# Side-chain changes in a minibinder against a bacterial dehydrogenase-family protein

A protein surface rich in charged and amide side chains is already well served by water, so a binder must make up for each interaction it displaces. The site studied here posed that problem, mixing glutamates, arginines, asparagines and a glutamine with scattered nonpolar groups. It belonged to a 6-phosphogluconate dehydrogenase NADP-binding domain-containing protein from Gammaproteobacteria.

Target sequence: MKIGFIGLGRMGNPMVVNLLAAGSKVVIHDLVREEASNLELQGAKWVDTVQEMAQLCDVVITCLPGQQQVESLVLGENGLFSHLAKGAIYIDMSTTSAAAIRHLGEEGAKRGVRVMEAPLEGRIANAREASLIMHAGGDDELVGEMEATLQPLGEVRNEGALGCGNNSLAA

Starting minibinder of 67 residues: MKLTKKERARKRALELMKEALKALEEAIRNGASPKKIRLALRAFLVYFYMYYFPDGDGEDYDELLRF

In silico complex, binder last:
């Protein structure tokens, strides 16, 4: 299983460090090329476009500043959903809203993409320590399938259907 | 004595910092381009920051890496 990871900022970069330390094969992308330098040294594979990532990865994770960045990258012209194969898994770990992630779920379903959310509880220190709480929302089977893959980042809490993860974090 | 998650993360950052230092030194020794050397230095500084500033919240991470 190859994991695509988009968003290598303060939270995302240490998260990828932990995935790589656990032995995961990680493909990375960010708008700022320099954010990848430490991760490439650790064995991550850089790609220039979301199209390349979609072709290489079984699972693609986004960890972006907010809802607008997620929607633009995923649903925008030549965005991630335009290139993901049927049966691919998309996981958003950004903080958005229940309405936003449900919309992505509907758009993903049109293309056979399985969509999960896992917004994060914790700060930069928790990302570094692998002690984040991931408030997972989506199909129980999908959340269960991803639990082992996400374990290097912290605790996966199944909050229920898609949207419940973002609602749980807001509470 | 069992290491805490914080202690394990700090130990990992130290090991990655040492590896990045070796890569930086090798890039300089081999006459790599200035851009490639800058990227190697950035990789070292990321792990340096993770090791010396594990909480991160009280430091300007972006300013430390802006050069």
């Amino acid at each position: 299983m190859k994991i695509g990871f988009i968003g290598l900022g303060r939270m995302g970069n240490p998260m990828v460090v932990n995935l790589l330390a656990a032995g995961s094969k990680v493909v990375i992308h960010d708008l700022v090329r320099e954010e990848a330098s430490n991760l490439e040294l650790q064995g991550a594979k850089w790609v220039d476009t979301v199209q390349e990532m979609a072709q290489l990865c079984d699972v693609v994770i986004t960890c972006l500043p907010g809802q607008q960045q997620v929607e633009s990258l995923v649903l925008g012209e030549n965005g991630l959903f335009s290139h993901l194969a049927k049966g691919a898994i998309y996981i958003d770990m950004s903080t958005t809203s229940a309405a936003a992630i449900r919309h992505l779920g509907e758009e993903g379903a049109k293309r056979g993409v399985r969509v999960m959310e896992a917004p994060l509880e914790g700060r930069i220190a928790n990302a570094r320590e692998a002690s984040l709480i991931m408030h997972a929302g989506g199909d129980d089977e999908l959340v269960g399938e991803m639990e082992a893959t996400l374990q290097p980042l912290g605790e996966v809490r199944n909050e229920g259907a898609l949207g419940c993860g973002n609602n749980s974090l807001a509470a | 004595m069992k290491l805490t998650k914080k202690e394990r993360a700090r130990k990992r950052a130290l090991e990655l910092m040492k590896e990045a230092l070796k890569a930086l030194e090798e890039a300089i020794r081999n006459g790599a381009s200035p851009k490639k050397i800058r990227l190697a230095l950035r990789a070292f500084l990321v792990y340096f920051y993770m090791y010396y500033f594990p909480d991160g919240d009280g430091e300007d991470y972006d300013e430390l890496l802006r050069f």

All structures and outcomes described here were computed predictions, and none was verified by experiment. A script chose the changes, and each candidate was built from and compared with the best design at that point, called the template. Changes always refer to binder residues.

## 1. Met17→Lys

Met17→Lys, in helix 1, was expected to reduce affinity sharply. The methionine had made no lasting contact with the target, yet the candidate could not be placed reliably in the site. The contacts did not explain this, although a new charge may have disturbed the binder's own packing.

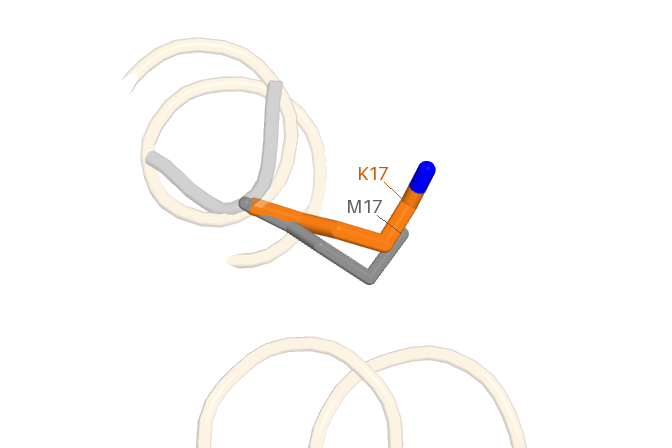
Met17→Lys is overlaid on the template's pose, with the old side chain gray and the new one orange; target residues, blue in other close-ups, are too distant to appear. These views use one predicted model apiece and draw its polar contacts as dashes; a bond that most other predictions lack is treated as absent in the text.

## 2. Leu16→Phe

Predicted affinity was essentially unchanged by Leu16→Phe in helix 1. Leucine had rested against target Gln42, and the larger ring also reached target Val17. Binder Glu19 gained a hydrogen bond to target Gln42, while binder Tyr47 exchanged its bond to that residue for one to target Asn38. The rearrangement brought no clear benefit, and leucine was retained.

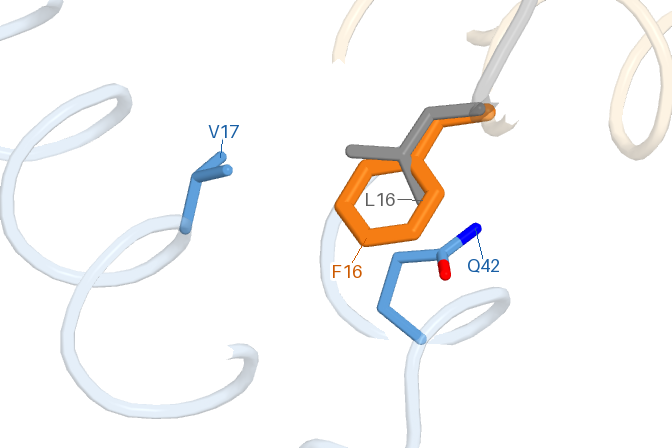
Leu16→Phe is shown with target Val17 and Gln42.

## 3. Asp62→Gln

In helix 3, Asp62→Gln was expected to reduce affinity greatly. The aspartate had only grazed target Arg10, but with glutamine no dependable binding mode emerged. Lost attraction between the carboxylate and the arginine was a plausible cause, though so slight a contact could not establish it.

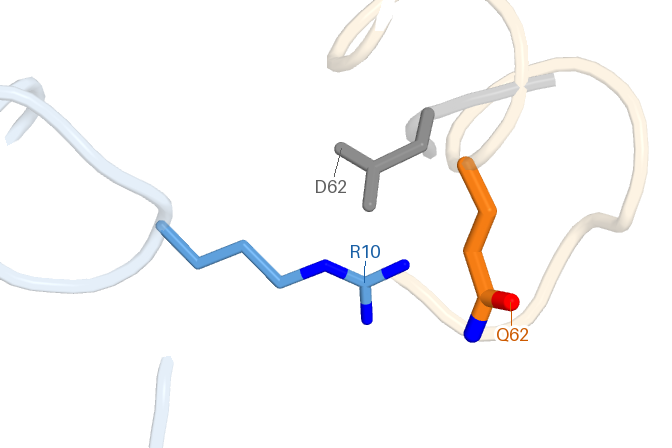
Asp62→Gln is overlaid on the template's pose beside target Arg10.

## 4. Arg42→Lys

A large reduction in affinity was predicted for Arg42→Lys in helix 2. The arginine had lain against target Glu34, hydrogen-bonded to its backbone and formed a salt bridge with target Glu35. Lysine preserved the charge but left the binder's placement uncertain, suggesting that hydrogen-bonding geometry mattered here and that charge alone was insufficient.

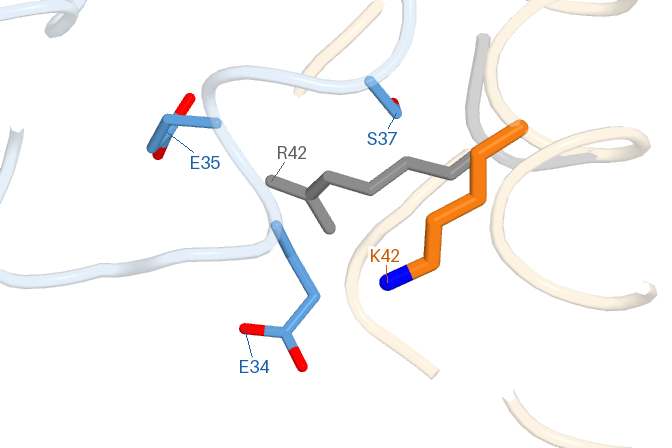
Arg42→Lys is shown with target Glu34, Glu35 and Ser37.

## 5. Arg10→Gln + Glu19→Lys

Together, the helix 1 changes Arg10→Gln + Glu19→Lys were expected to enhance affinity, and this candidate became the template. Binder position 10 showed no persistent target contact before or after in this comparison. Glu19 had likewise made none, whereas Lys19 lay against target Leu41 and hydrogen-bonded to its backbone. Binder Tyr47 also gained a hydrogen bond to target Asn38.

Lysine can suit such a spot because its methylene groups cover nonpolar surface while its amine reaches a carbonyl. Neither change was tested alone, however, so the credit belonged to the pair.

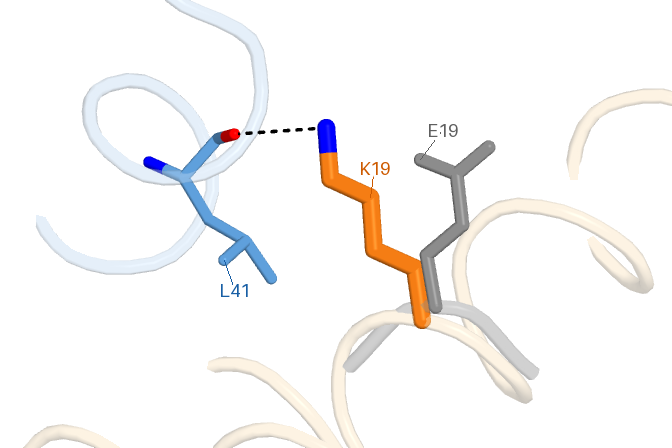
Glu19→Lys is shown with target Leu41.

## 6. Tyr61→Arg

Tyr61→Arg, in helix 3, was expected to enhance affinity and was carried forward into the template. Like the tyrosine, the arginine packed against target Arg10, but it added a salt bridge to target Glu35. That pairing probably outweighed the cost of bringing like charges together. Elsewhere, binder Tyr49 met target Ile124 and binder Met50 met target Val17, while binder Tyr47 lost its recently gained hydrogen bond.

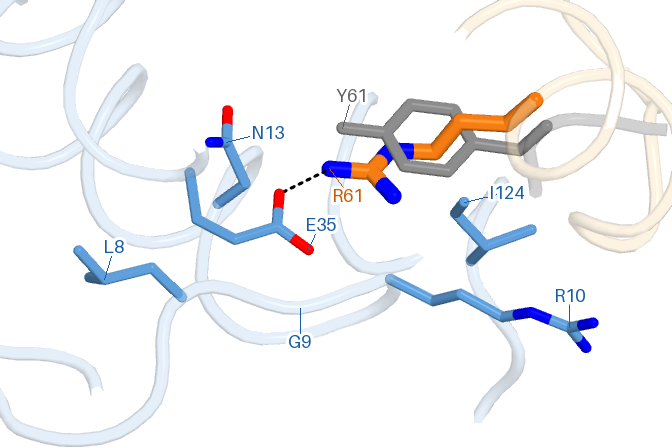
Tyr61→Arg is shown among target residues including Arg10, Glu35 and Ile124.

## 7. Ala9→Trp + Met50→Trp

Ala9→Trp + Met50→Trp, in helices 1 and 2, was predicted to reduce affinity substantially. Binder Ala9 had touched target Arg128 and Glu129, whereas Trp9 touched only Arg128. Binder Trp50 kept the methionine's packing against target Pro14 and Val17 and added Asn13, but lost a backbone hydrogen bond to target Arg128.

Binder Lys6, Lys19 and Tyr47 each lost a contact too, with target Glu129, Leu41 and Gln42 respectively. The added bulk may have shifted the binder, though neither tryptophan could be blamed individually.

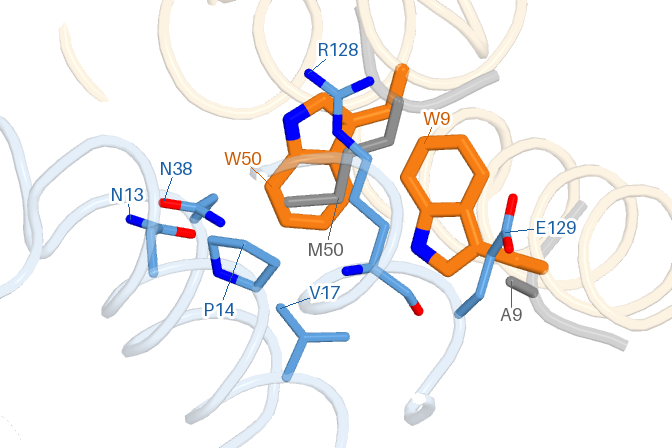
Ala9→Trp + Met50→Trp is shown with target Asn13, Pro14, Val17, Asn38, Arg128 and Glu129.

## 8. Ala43→Met

Expected affinity was severely reduced by Ala43→Met in helix 2. The alanine's methyl group had fitted against target Ser37 and Asn38, and methionine yielded no convincing complex. The helices probably approached too closely here to admit a long side chain.

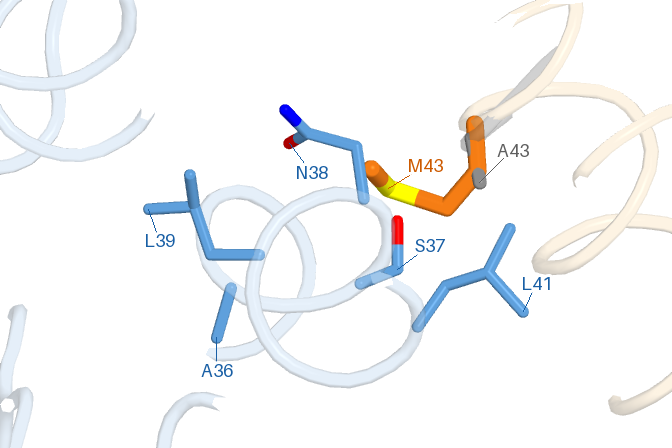
Ala43→Met is overlaid on the template's pose near target Ser37, Asn38 and Leu41.

## 9. Lys19→Tyr

Lys19→Tyr, in helix 1, was expected to reduce affinity steeply. The lysine had provided both packing and a hydrogen bond at target Leu41, whereas the tyrosine candidate had no well-defined position. A rigid ring presumably could not reproduce the reach of a flexible, amine-tipped chain.

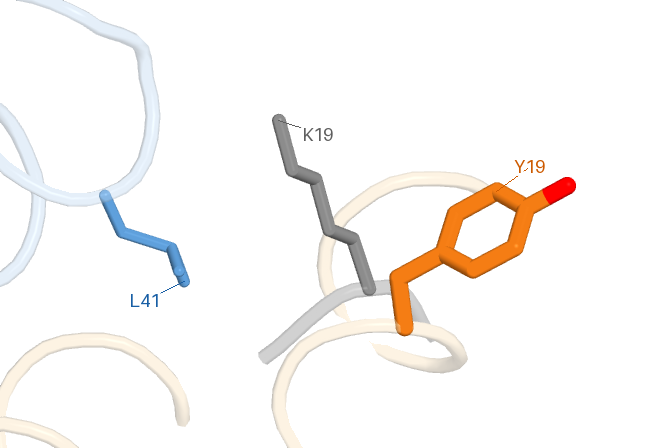
Lys19→Tyr is overlaid on the template's pose beside target Leu41.

## 10. Arg42→Asn

Reduced affinity was predicted for Arg42→Asn in helix 2. Asparagine kept the hydrogen bond to the backbone of target Glu34 and added one to target Ser37, but gave up the packing on Glu34 and the salt bridge to Glu35. Binder Tyr49 also left target Ile124. The short amide appeared to replace part of arginine's role, although the contacts did not reveal why lysine had been more disruptive in the earlier template.

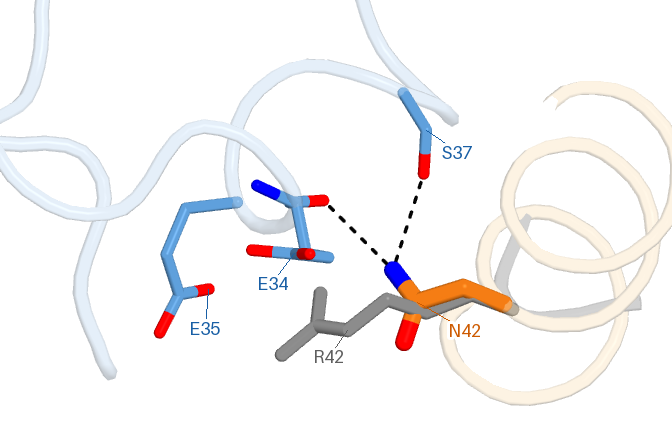
Arg42→Asn is shown with target Glu34, Glu35 and Ser37.

## 11. Ala9→Ser

The helix 1 change Ala9→Ser was expected to reduce affinity. Serine still touched target Glu129 but replaced packing against target Arg128 with a hydrogen bond to its backbone, and binder Met50 lost contact with target Val17. The new bond may not have repaid the cost of stripping water from the hydroxyl.

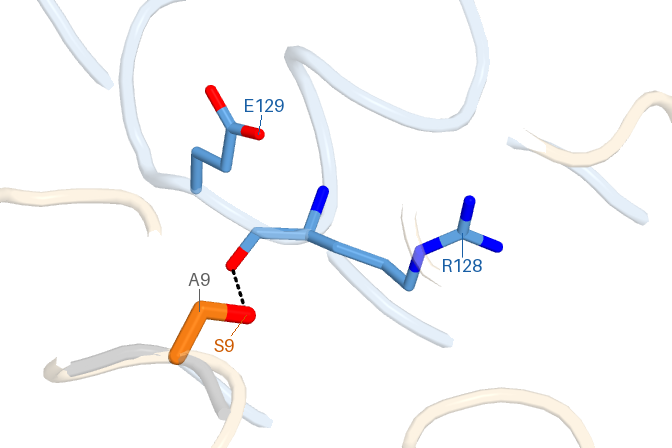
Ala9→Ser is shown with target Arg128 and Glu129.

## 12. Leu16→Lys

With Leu16→Lys in helix 1, predicted affinity was greatly reduced. Leucine had packed against target Gln42, and no reliable arrangement was found with lysine. Since phenylalanine had been tolerated, the position seemed to accept extra nonpolar bulk more readily than a positive charge.

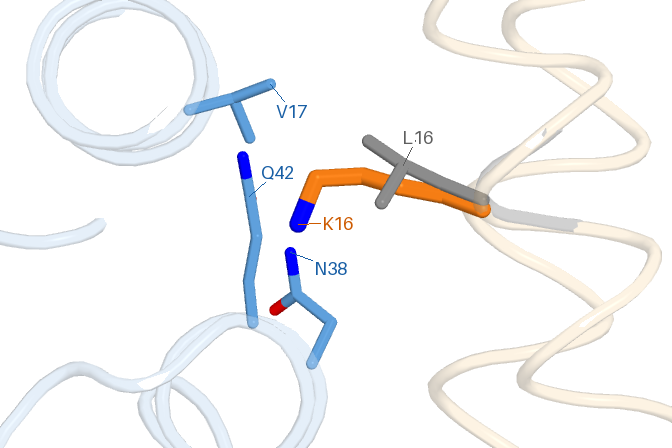
Leu16→Lys is overlaid on the template's pose near target Val17, Asn38 and Gln42.

## 13. Ala43→Ser + Tyr47→Asn

Ala43→Ser + Tyr47→Asn, both in helix 2, was expected to reduce affinity drastically. The alanine had sat against target Ser37 and Asn38, while the tyrosine had covered target Asn38 and hydrogen-bonded to its backbone and to target Gln42. The candidate could not be positioned with confidence. Crowding by the serine hydroxyl, the shorter reach of asparagine, or both could have been responsible.

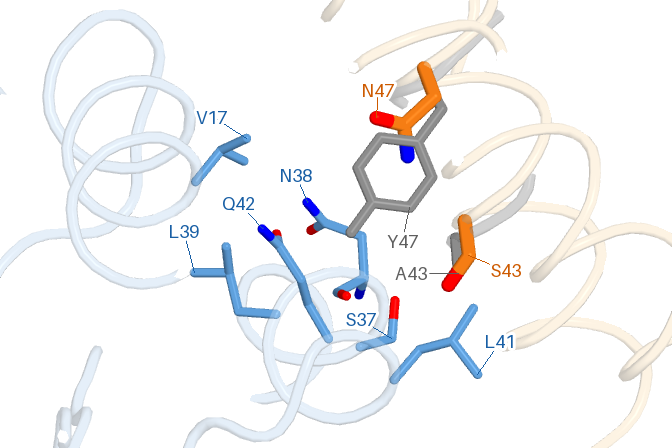
Ala43→Ser + Tyr47→Asn is overlaid on the template's pose near target Ser37, Asn38 and Gln42.

## 14. Lys5→Arg + Leu39→Asp

Lys5→Arg + Leu39→Asp, in helices 1 and 2, was expected to leave affinity about the same and was not adopted. Arginine preserved the lysine's hydrogen bond to the backbone of target Ala130. Aspartate only brushed target Glu34 and Ser37, where leucine had packed, and binder Arg38 lost its salt bridge to target Glu34. Those contacts were apparently dispensable, unless the two changes offset each other.

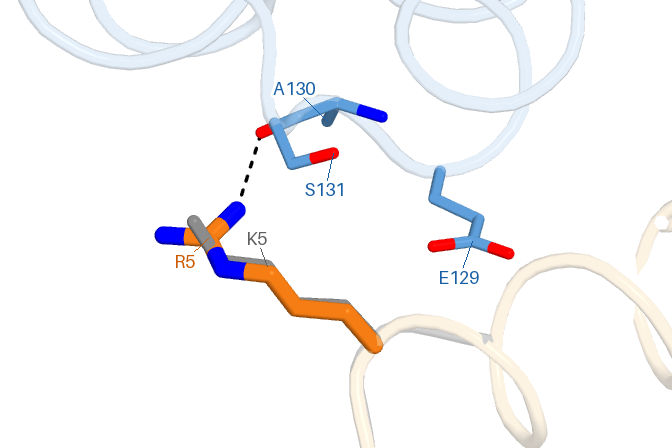
Lys5→Arg is shown with target Glu129, Ala130 and Ser131.

## 15. Arg61→Glu

The charge reversal Arg61→Glu, in helix 3, was predicted to reduce affinity. Glutamate lost the packing on target Arg10 and the salt bridge to target Glu35, and merely skimmed target Arg128. Binder Tyr49 moved from target Ile124 to Arg128, which also gained a hydrogen bond with the backbone of binder Gly56, while binder Met50 lost target Val17. The result supported a preference for positive charge opposite target Glu35.

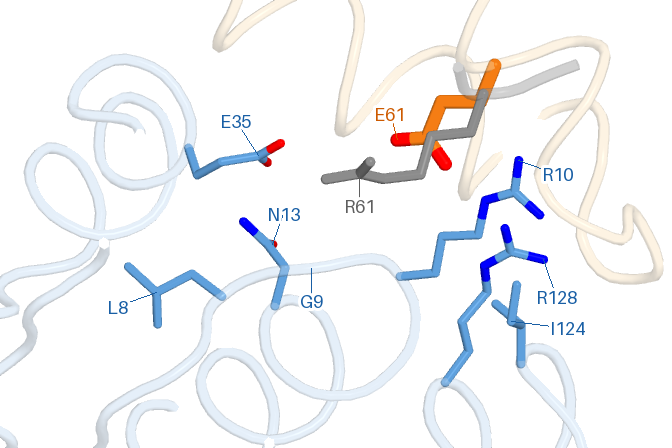
Arg61→Glu is shown among target residues including Arg10, Glu35, Ile124 and Arg128.

## 16. Arg38→Pro

A major reduction in affinity was expected from Arg38→Pro in helix 2. The arginine had formed a salt bridge with target Glu34, and proline left no trustworthy model of the complex. Because candidate 14 had lost that bridge without evident cost, distortion of the helix by proline, which lacks a backbone amide hydrogen, was the likelier explanation.

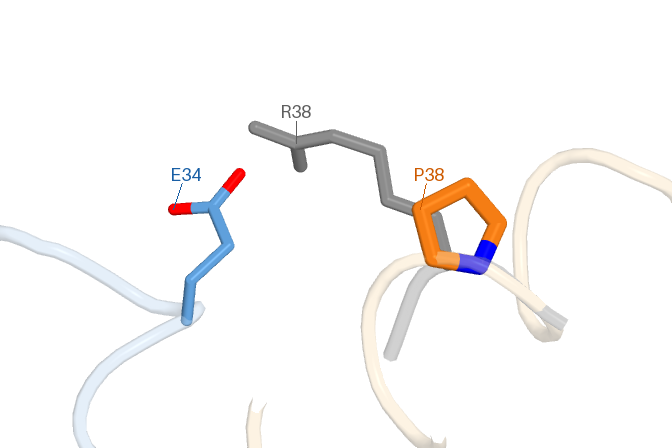
Arg38→Pro is overlaid on the template's pose beside target Glu34.

## 17. Ala20→Asn + Glu59→Asp

Ala20→Asn + Glu59→Asp, in helices 1 and 3, was expected to reduce affinity strongly. The alanine had made only marginal contact with target Leu41, as had the glutamate with target Arg10. The candidate had no clear bound orientation, which such faint contacts did not explain.

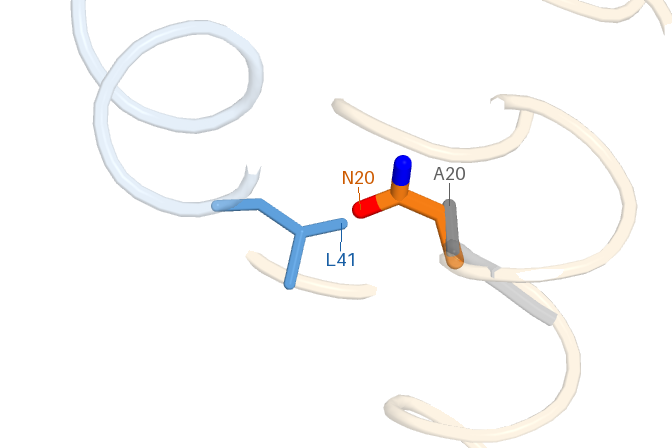
Ala20→Asn is overlaid on the template's pose beside target Leu41.

## 18. Glu59→Asp

Alone, Glu59→Asp had no appreciable effect on predicted affinity and was not kept. The shorter side chain turned a glancing contact with target Arg10 into a salt bridge, which perhaps gained little in competition with water. This result implicated Ala20→Asn in the preceding loss, possibly because asparagine is larger than alanine and less favorable in a helix.

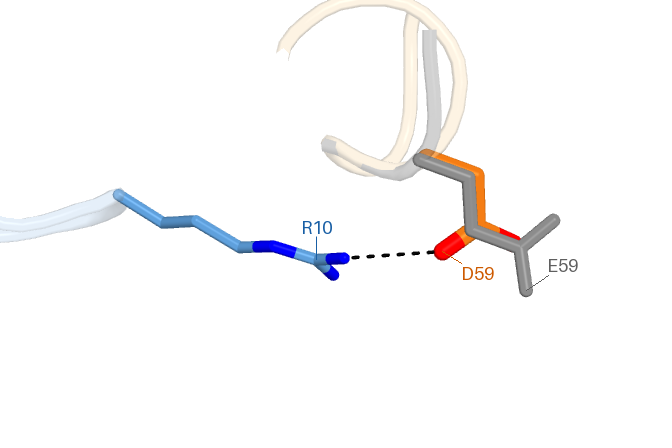
Glu59→Asp is shown with target Arg10.

## 19. Ala43→Glu

Ala43→Glu, in helix 2, was expected to reduce affinity sharply. Where alanine had nestled against target Ser37 and Asn38, glutamate gave no credible placement. A nonpolar and a charged replacement had now fared alike, which pointed to size as the shared problem.

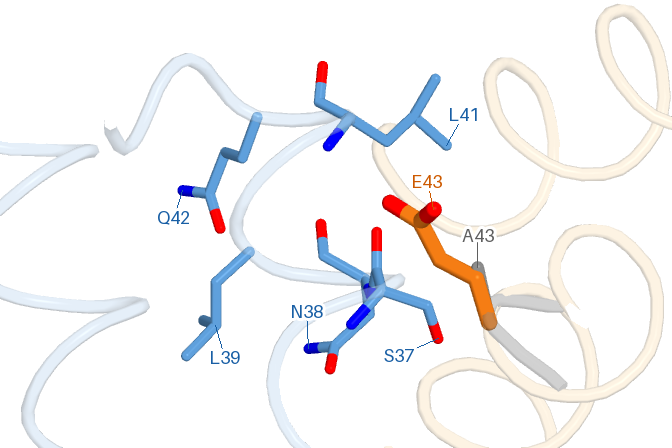
Ala43→Glu is overlaid on the template's pose near target Ser37, Asn38 and Leu41.

## Final design and target preferences

The best design was candidate 6, carrying Arg10→Gln + Glu19→Lys + Tyr61→Arg, which together were expected to enhance affinity greatly over the start.

Final sequence: MKLTKKERAQKRALELMKKALKALEEAIRNGASPKKIRLALRAFLVYFYMYYFPDGDGEDRDELLRF

In the final model, binder Gln10 hydrogen-bonded to target Arg128 and binder Asp62 formed a salt bridge with target Arg10, interactions that had not been evident when those positions were examined.

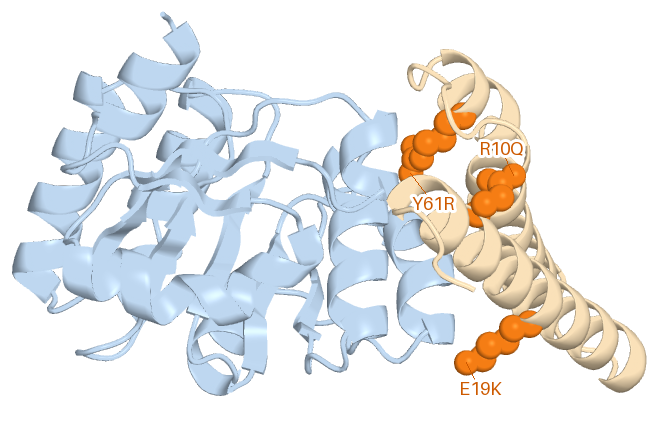
The whole final complex is shown with the target pale blue, the binder pale orange and the side chains that differ from the start as orange spheres.

At the center of the interface, the predictions favored a close fit along binder helix 2: a small Ala43 against target Ser37 and Asn38, a hydrogen-bonding aromatic Tyr47 at target Asn38 and Gln42, and a flexible, nonpolar Met50 over target Pro14 and Val17. Tyr47 and Met50 were changed only in pairs, so their individual requirements remained less certain. On binder helix 1, the preference was for alanine at 9 and probably 20, leucine or phenylalanine at 16, and lysine at 19 beside target Leu41.

Around this center, the predictions favored complementary charge, with binder Arg42 and Arg61 facing target Glu35 and binder Asp62 facing target Arg10. They disfavored long side chains at binder position 43, lysine at 16, 17 or 42, tyrosine at 19, an acid at 61 and proline at 38. An extra hydrogen bond or salt bridge did not by itself ensure higher predicted affinity, and the favored candidates added contacts while largely preserving the existing fit.